The starting design is a nanobody directed at a pentapeptide repeat-containing protein from an unclassified Mesorhizobium. All structures and binding effects here are computed; none come from measurements.

Target: MRAREIQRSNFQGANLTNVDFTKAELGRAQFHDADISGSRFSFANLARADFRGATFTAPIDFDRAFFFLTRIEGVDLSNSAGLSQWQLNMACGDARTELPSGLTRPEDWPCQFQQE

Starting nanobody: EVQLVESGGGLVQPGGSLRLSCTASGMISYILKMGWYRQAPGNQRELAATISANGRLKYADSVKGRFTISRDKNTVYLQMNSLKPEDTAVYYCHLELVTPSFDPLSYWGQGTQVTVSS

Backbone model:
């Protein structure tokens, strides 16, 4: 499924396994409790998108996705591919966020605003 | 393409207050950080206060409790209370932008003089 034209979408609780979101405009999209295992977000605009509670049982491709204030608190990203330190540095994670090897938790987590 | 317009500096007695403002205009992408740096004669430019897109504030130890930074869209403010002679400096507005291609862009204002004289 290609979802490049879906913005501000509510995917809460959705089964989004192996979906191709390459270059999708997903600003403020809601992925709470979604299963996004195996999906691709390469080059997607994920500014302010919310992944809290999302399920990752297969590798997720985040290569060069834009993580400006993307909500990843408590999310297990250890199965992610293509993540860089720059993406994490602009995102909103916390002490429970799990990262792939080679990446570090930014000092300025968590974000100080509680609502987006 | 991006302009920073600063205001609010001036001459004030010790214990007084000033409010600086800086408005960014032009082709504004995603604002990662805005803030104020200051430079006294003979010194390096140093951070006074910054506000990041993630809501985090940072203050120099020398101004904590006396200065308050805030932001409204493309405008950053610095409320400076209980001013001391050592706060005398040129205050520079700083803007950091980011784009989806991860090209960080940094802009500086022209500076506004703050003078605290006894």
């Amino acid at each position: 499924m290609r979802a490049r034209e879906i913005q501000r979408s509510n995917f809460q609780g959705a089964n989004l396994t192996n979906v191709d979101f390459t270059k999708a405009e997903l600003g403020r999209a809601q992925f709470h409790d979604a299963d996004i295992s195996g999906s691709r977000f390469s080059f997607a605009n994920l500014a302010r998108a919310d992944f809290r509670g999302a399920t990752f049982t297969a590798p997720i491709d985040f290569d060069r996705a834009f993580f400006f204030l993307t909500r990843i608190e408590g999310v297990d990203l250890s199965n992610s591919a293509g993540l860089s330190q720059w993406q994490l540095n602009m995102a909103c994670g916390d002490a429970r966020t799990e990262l792939p090897s080679g990446l570090t938790r930014p000092e300025d987590w968590p974000c100080q605003f509680q609502q987006e | 393409e991006v302009q920073l317009v600063e205001s609010g500096g001036g001459l004030v007695q010790p214990g007084g207050s000033l409010r600086l403002s800086c408005t960014a205009s032009g082709m504004i992408s995603y604002i990662l950080k805005m803030g104020w740096y200051r430079q006294a004669p003979g010194n390096q430019r140093e951070l006074a206060a910054t506000i990041s897109a993630n809501g985090r504030l940072k203050y120099a130890d020398s101004v904590k409790g006396r200065f308050t930074i805030s932001r409204d869209k493309n405008t950053v403010y610095l409320q400076m209370n209980s001013l001391k002679p050592e706060d005398t400096a040129v205050y520079y507005c700083h803007l950091e932008l980011v784009t989806p291609s991860f090209d960080p862009l940094s802009y500086w204002g022209q500076g506004t003089q703050v003078t605290v004289s006894s």

Numbering runs sequentially along each chain, not by an antibody scheme. The binder's Tyr30, in CDR1, hydrogen-bonds to target Asn45 and rests against Ala47, Phe66 and Phe68. In CDR2, Ala53 meets target Phe68 and Leu69, while Asn54 and Arg56 hold the target loop from Asp108 to Gln112. CDR3 lays Val98, Pro100 and Phe102 around target Phe66. Every replacement is in the binder, and each mutant is made from and compared with the best design so far, called the template.

Q: Is the asparagine 54 to histidine mutant predicted to be a poorer binder than the template?

A: No, a better one, and it becomes the template. Both residues pair backbone to backbone with target Gln112. Histidine gives up a hydrogen bond to target Asp108 but bonds to the backbone of Asn89 and Ala91 and lies against Met90. Its polar ring seems suited to bridging these two parts of the target.

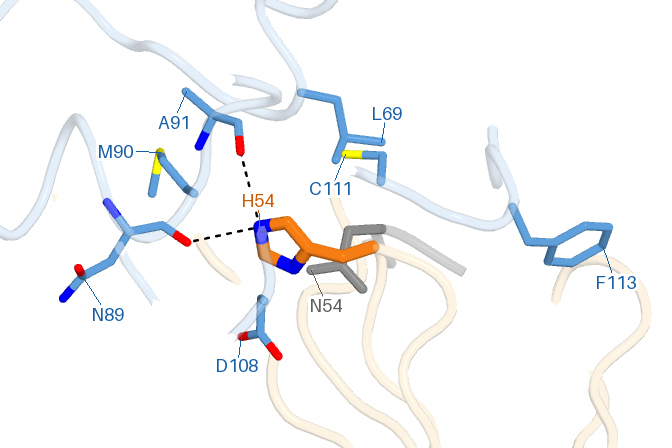
Asparagine 54 to histidine near target Asn89, Ala91 and Asp108, with the old side chain gray, the new one orange and target residues blue. The close-ups each come from a single predicted structure, whose polar contacts are dashed; some don't hold up in repeat predictions, and the text doesn't count them.

Q: Is the isoleucine 31 to leucine mutant a stronger binder in the model?

A: No, it binds about as well, so the template stays. Either CDR1 side chain only grazes target Phe68, which probably leaves little to gain or lose.

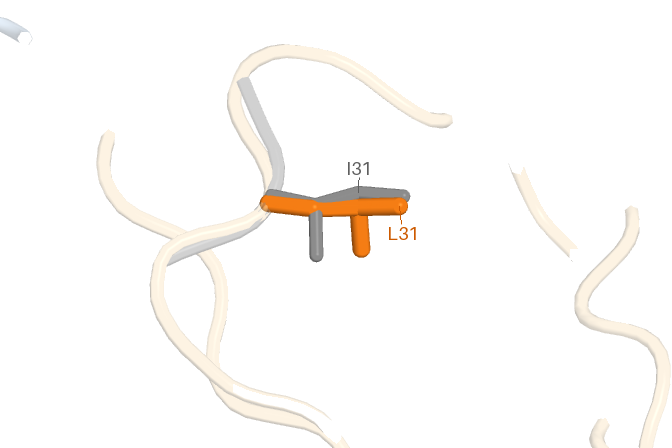
Isoleucine 31 to leucine, with no target residue near enough to draw.

Q: My budget covers only predicted improvements. Does histidine 54 to tyrosine with arginine 56 to glutamine qualify?

A: It doesn't; predicted binding goes down. Tyr54 keeps nonpolar contact but loses the bonds to the target's Asn89 and Ala91 backbone. The shorter Gln56 hardly reaches the target loop, where arginine bonds to the Trp109 backbone. Either loss could matter.

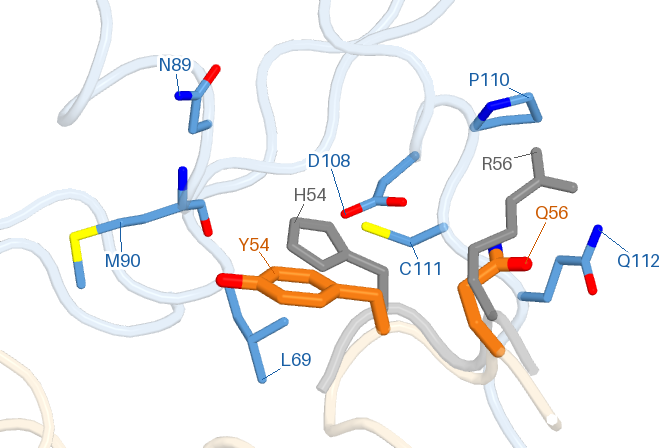
Histidine 54 to tyrosine and arginine 56 to glutamine, near target Met90, Asp108 and Gln112.

Q: Is the mutant with leucine 32 to tryptophan, histidine 54 to valine and phenylalanine 102 to valine expected to bind more poorly?

A: Yes, more poorly. Trp32 adds contact with target Phe68, Trp86 and Met90. However, valine's side chain cannot make histidine's hydrogen bonds, and Val102 loses its hold on the target. The added bulk in CDR1 apparently fails to compensate.

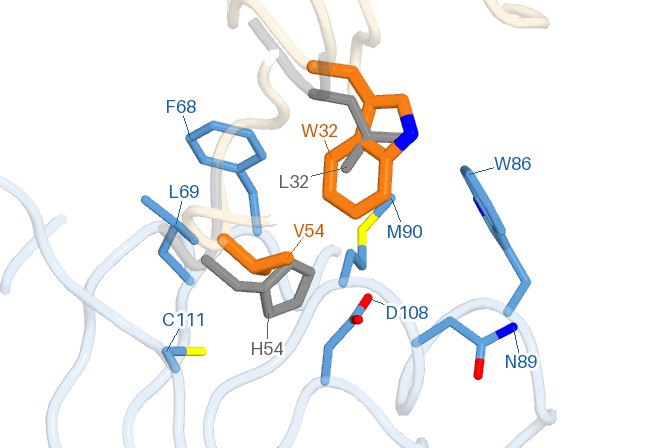
Histidine 54 to valine and leucine 32 to tryptophan, near target Phe68, Trp86 and Met90.

Q: Do tyrosine 30 to valine, arginine 56 to lysine and phenylalanine 102 to tryptophan give a stronger predicted binder?

A: No, a weaker one. Val30 retains only target Phe68, Lys56 loses the bond to the Trp109 backbone, and Trp102 trades Arg64 and Trp86 for Phe66. A new salt bridge from binder Lys33 to target Asp108 does not rescue the combination.

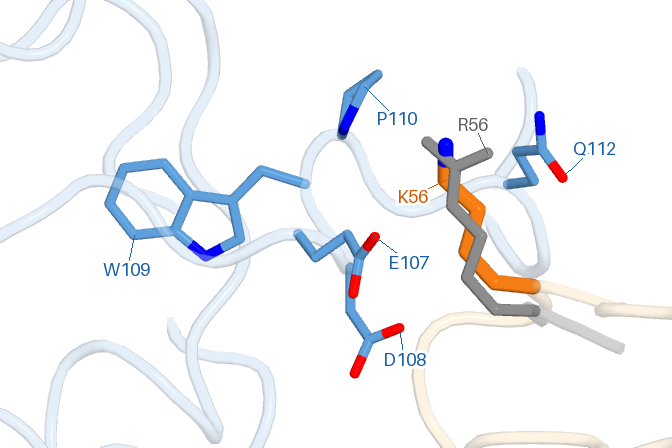
Arginine 56 to lysine beside target Asp108, Trp109 and Gln112.

Q: Does histidine 54 to asparagine with arginine 56 to glycine earn a place in the budget?

A: It doesn't; computed binding falls. Asn54 regains its bond to target Asp108 but drops those to Asn89 and Ala91, undoing the earlier gain. Glycine has no side chain to lay along the target loop, which may add to the cost.

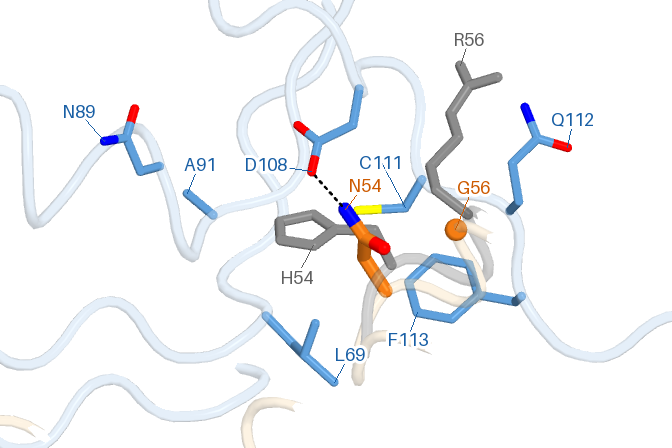
Histidine 54 to asparagine and arginine 56 to glycine, near target Asn89, Asp108 and Gln112.

Q: Is the mutant with tyrosine 30 to serine, leucine 32 to valine and valine 98 to threonine a poorer binder in the model?

A: Yes, far poorer. Ser30 keeps only target Phe68, Val32 falls out of contact, and Thr98 keeps Phe66 but loses Phe68 and Trp86. Smaller or more polar side chains probably cover this aromatic patch badly.

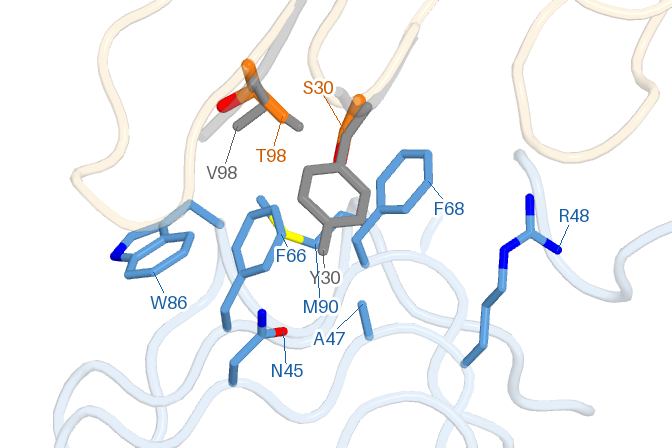
Tyrosine 30 to serine and valine 98 to threonine, near target Asn45, Phe66 and Phe68.

Q: Are serine 52 to leucine, alanine 53 to lysine and histidine 54 to glutamine predicted to strengthen binding?

A: No, they weaken it greatly. Leu52 only brushes target Asp108. Lys53 forms a salt bridge with Asp108 and takes over the bonds to Asn89 and Ala91, but the binder shifts. Gln54 loses the backbone pairing with target Gln112, and Tyr30 its bond to Asn45. The attractive new contacts seem to come at the expense of the overall fit.

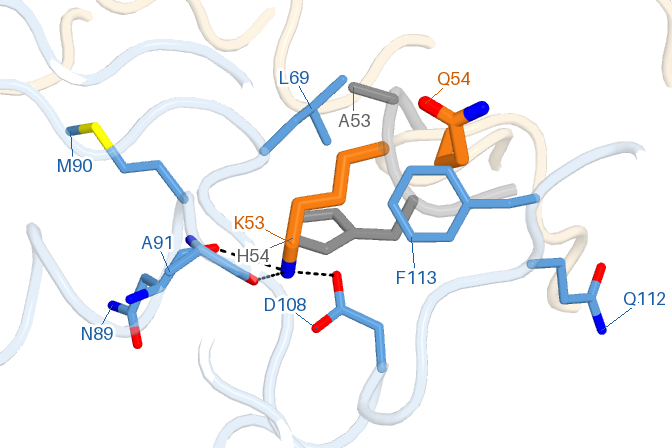
Histidine 54 to glutamine and alanine 53 to lysine, near target Asn89, Ala91 and Asp108.

Q: I can pay only for gains. Does arginine 56 to tyrosine with proline 104 to arginine qualify?

A: It qualifies; predicted binding goes up, and this becomes the template. Tyr56 keeps arginine's contacts and adds hydrogen bonds to target Gln112 and the Pro110 backbone. In CDR3, Arg104 reaches target Trp86, which proline does not, while Val98 and Phe102 let go of it. Either replacement could supply the gain.

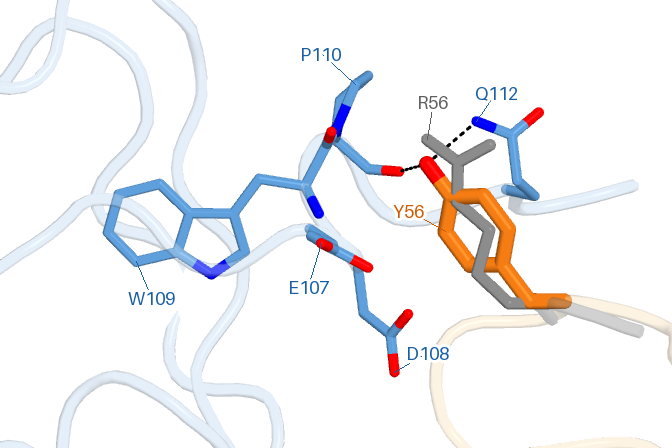
Arginine 56 to tyrosine beside target Trp109, Pro110 and Gln112.

Q: Is the mutant with proline 100 to tyrosine and phenylalanine 102 to threonine expected to be a poorer binder?

A: Yes, a poorer one. Tyr100 bonds to the backbone of target Phe43 and Asn45, but Tyr30 loses its own bond to Asn45. Thr102 keeps only target Met90, where phenylalanine also covers Arg64, Phe66 and Gln87. These losses plausibly outweigh the new bonds.

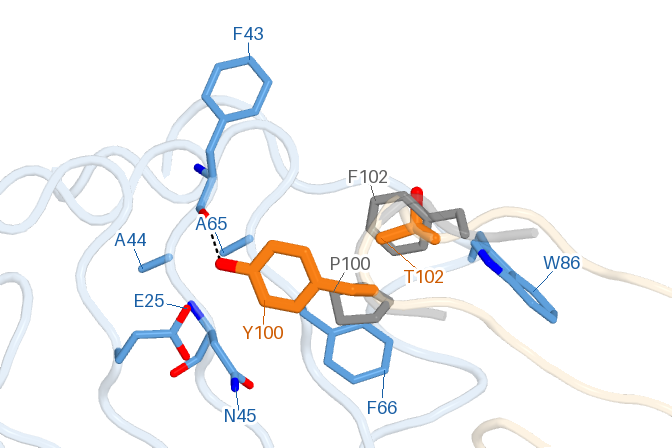
Phenylalanine 102 to threonine and proline 100 to tyrosine, near target Phe43, Asn45 and Phe66.

Q: Is the tyrosine 30 to isoleucine mutant a stronger predicted binder?

A: No, a far weaker one, with no reliable placement on the target from which to read contacts. This lone replacement suggests that nonpolar bulk is not enough: tyrosine offers both a flat ring for target Phe66 and Phe68 and a hydrogen bond to Asn45.

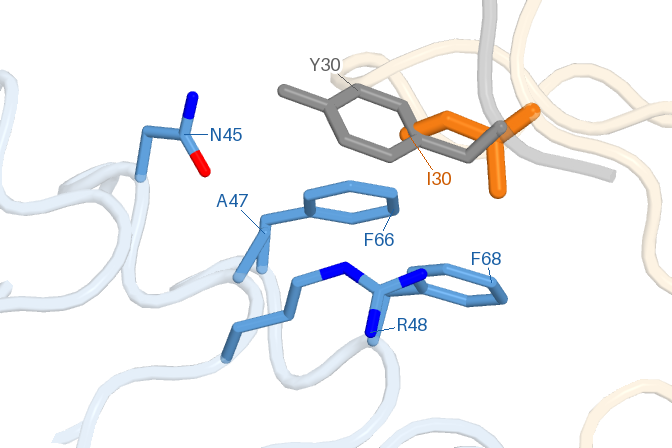
Tyrosine 30 to isoleucine near target Asn45, Phe66 and Phe68.

Q: Do serine 52 to asparagine, alanine 53 to asparagine and tyrosine 56 to lysine make the budget?

A: They don't; predicted binding is flat, and the template stays. Asn52 and His54 gain hydrogen bonds to target Asp108, and Asn53 keeps alanine's contacts. Lys56 loses all of tyrosine's hydrogen bonds, so gains and losses may cancel.

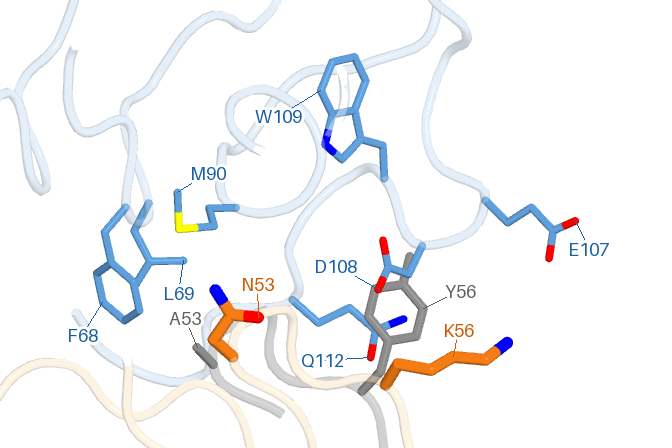
Tyrosine 56 to lysine and alanine 53 to asparagine, near target Leu69, Asp108 and Gln112.

Q: Does the mutant with histidine 54 to tryptophan and phenylalanine 102 to valine bind more poorly in the model?

A: Yes, more poorly. Trp54 adds contact with target Leu69 and bonds to the Met90 backbone in place of Asn89 and Ala91. Val102 merely skims Met90. The missing CDR3 ring is a plausible cause, though the two effects cannot be separated.

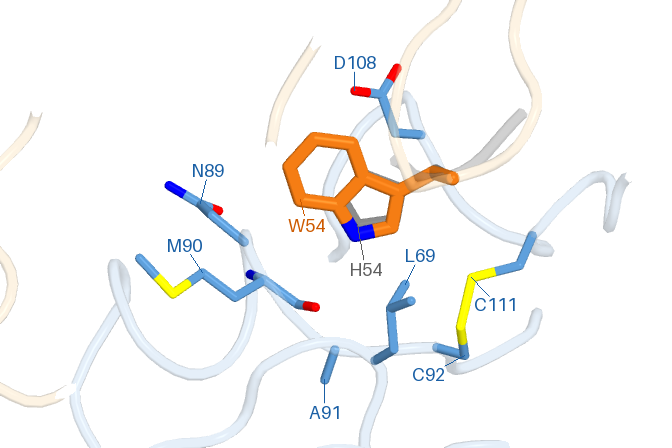
Histidine 54 to tryptophan near target Leu69, Met90 and Ala91.

Q: Are serine 52 to asparagine, alanine 53 to aspartate and histidine 54 to arginine expected to give a stronger binder?

A: No, a much weaker one, whose position on the target is too uncertain to assign contacts. Asn52 is tolerated in an earlier mutant, so suspicion falls on the two charges. Aspartate would sit by nonpolar target Phe68 and Leu69, and arginine may not fit histidine's space.

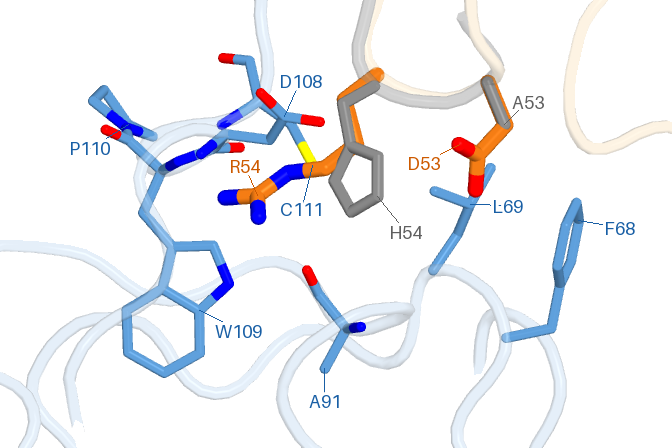
Histidine 54 to arginine and alanine 53 to aspartate, laid onto the template's pose near target Phe68, Leu69 and Asp108.

Q: On the same budget, do lysine 33 to arginine, histidine 54 to asparagine and serine 106 to aspartate qualify?

A: They don't; computed binding drops. Binder positions 33 and 106 make no lasting target contact before or after. Asn54 bonds to target Asp108 instead of Asn89 and Ala91, and neighboring Tyr56 loses its hydrogen bonds, which points toward position 54.

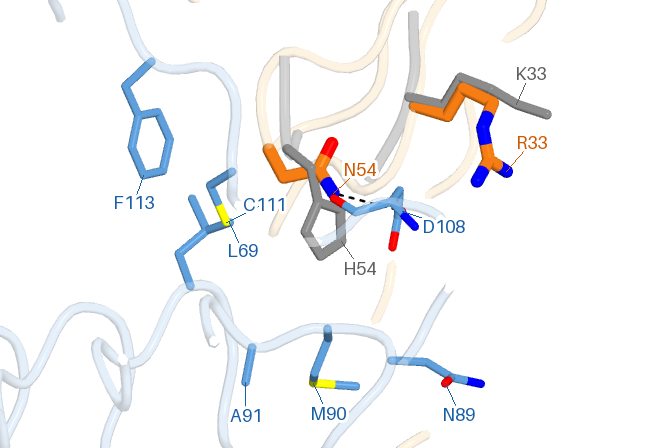
Histidine 54 to asparagine and lysine 33 to arginine, with target Asn89, Ala91 and Asp108.

Q: Is the mutant with isoleucine 31 to valine, valine 98 to leucine and phenylalanine 102 to tyrosine a poorer predicted binder?

A: Yes, poorer. Val31 still only grazes target Phe68. Leu98 adds contact with Phe68 and Met90, and Tyr102 leaves Arg64 but meets Trp86 and bonds to the backbone of Ala65 and Phe67. These mostly richer contacts do not explain the decline.

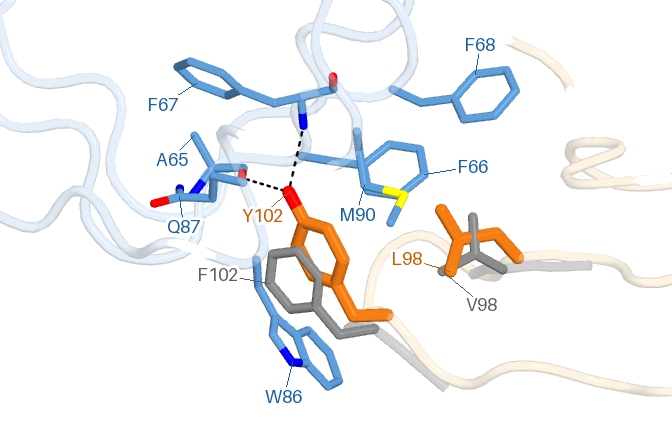
Phenylalanine 102 to tyrosine and valine 98 to leucine, near target Ala65, Phe66 and Met90.

Q: Do isoleucine 51 to tyrosine, serine 52 to asparagine and alanine 53 to leucine give a stronger binder in the model?

A: Yes, stronger, and the mutant becomes the template. Tyr51 just reaches target Gln114, while Asn52 and His54 gain hydrogen bonds to Asp108. Leu53 extends alanine's contact with target Phe68 and Leu69 to Met90. A larger nonpolar side chain plausibly fills that patch better, but the three replacements share the credit.

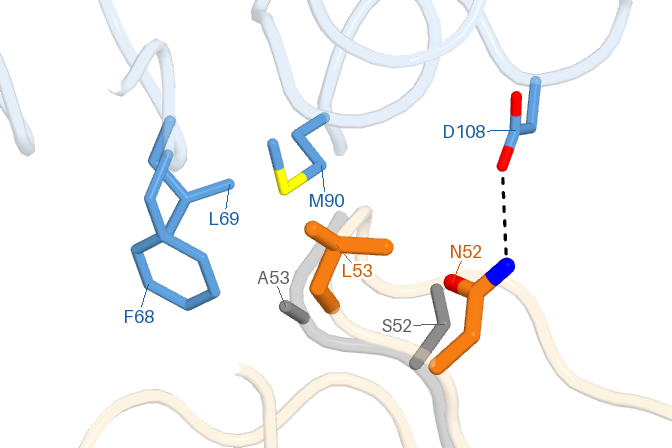
Alanine 53 to leucine and serine 52 to asparagine, near target Phe68, Leu69, Met90 and Asp108.

That mutant is the best overall, with a confidently modelled interface and far better predicted binding than the start. It carries the replacements Tyr51, Asn52, Leu53, His54, Tyr56 and Arg104.

Final nanobody: EVQLVESGGGLVQPGGSLRLSCTASGMISYILKMGWYRQAPGNQRELAATYNLHGYLKYADSVKGRFTISRDKNTVYLQMNSLKPEDTAVYYCHLELVTPSFDRLSYWGQGTQVTVSS

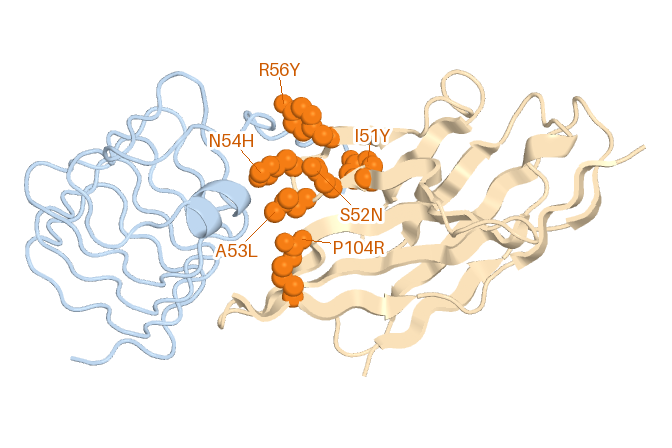
The final complex, with the target pale blue, the binder pale orange and side chains that differ from the start as orange spheres.

The predictions favor a binder that covers the target's nonpolar surface at Phe66, Phe68, Leu69, Trp86 and Met90 while hydrogen-bonding to its Asp108 to Gln112 loop. The clearest evidence, from single replacements, supports tyrosine at binder position 30, bonded to target Asn45, and histidine at 54, linking the target's Ala91 backbone to that loop.

With support only from combined replacements, they also favor a polar partner for target Asp108 at binder position 52, leucine at 53, a hydrogen-bonding aromatic at 56 and arginine against target Trp86 at 104. Val98, Pro100 and Phe102 are best kept, while position 31 tolerates leucine. Avoid shrinking the rings at 30 and 102, putting charges at 53, or adding contacts that displace the existing ones at 30 and 54.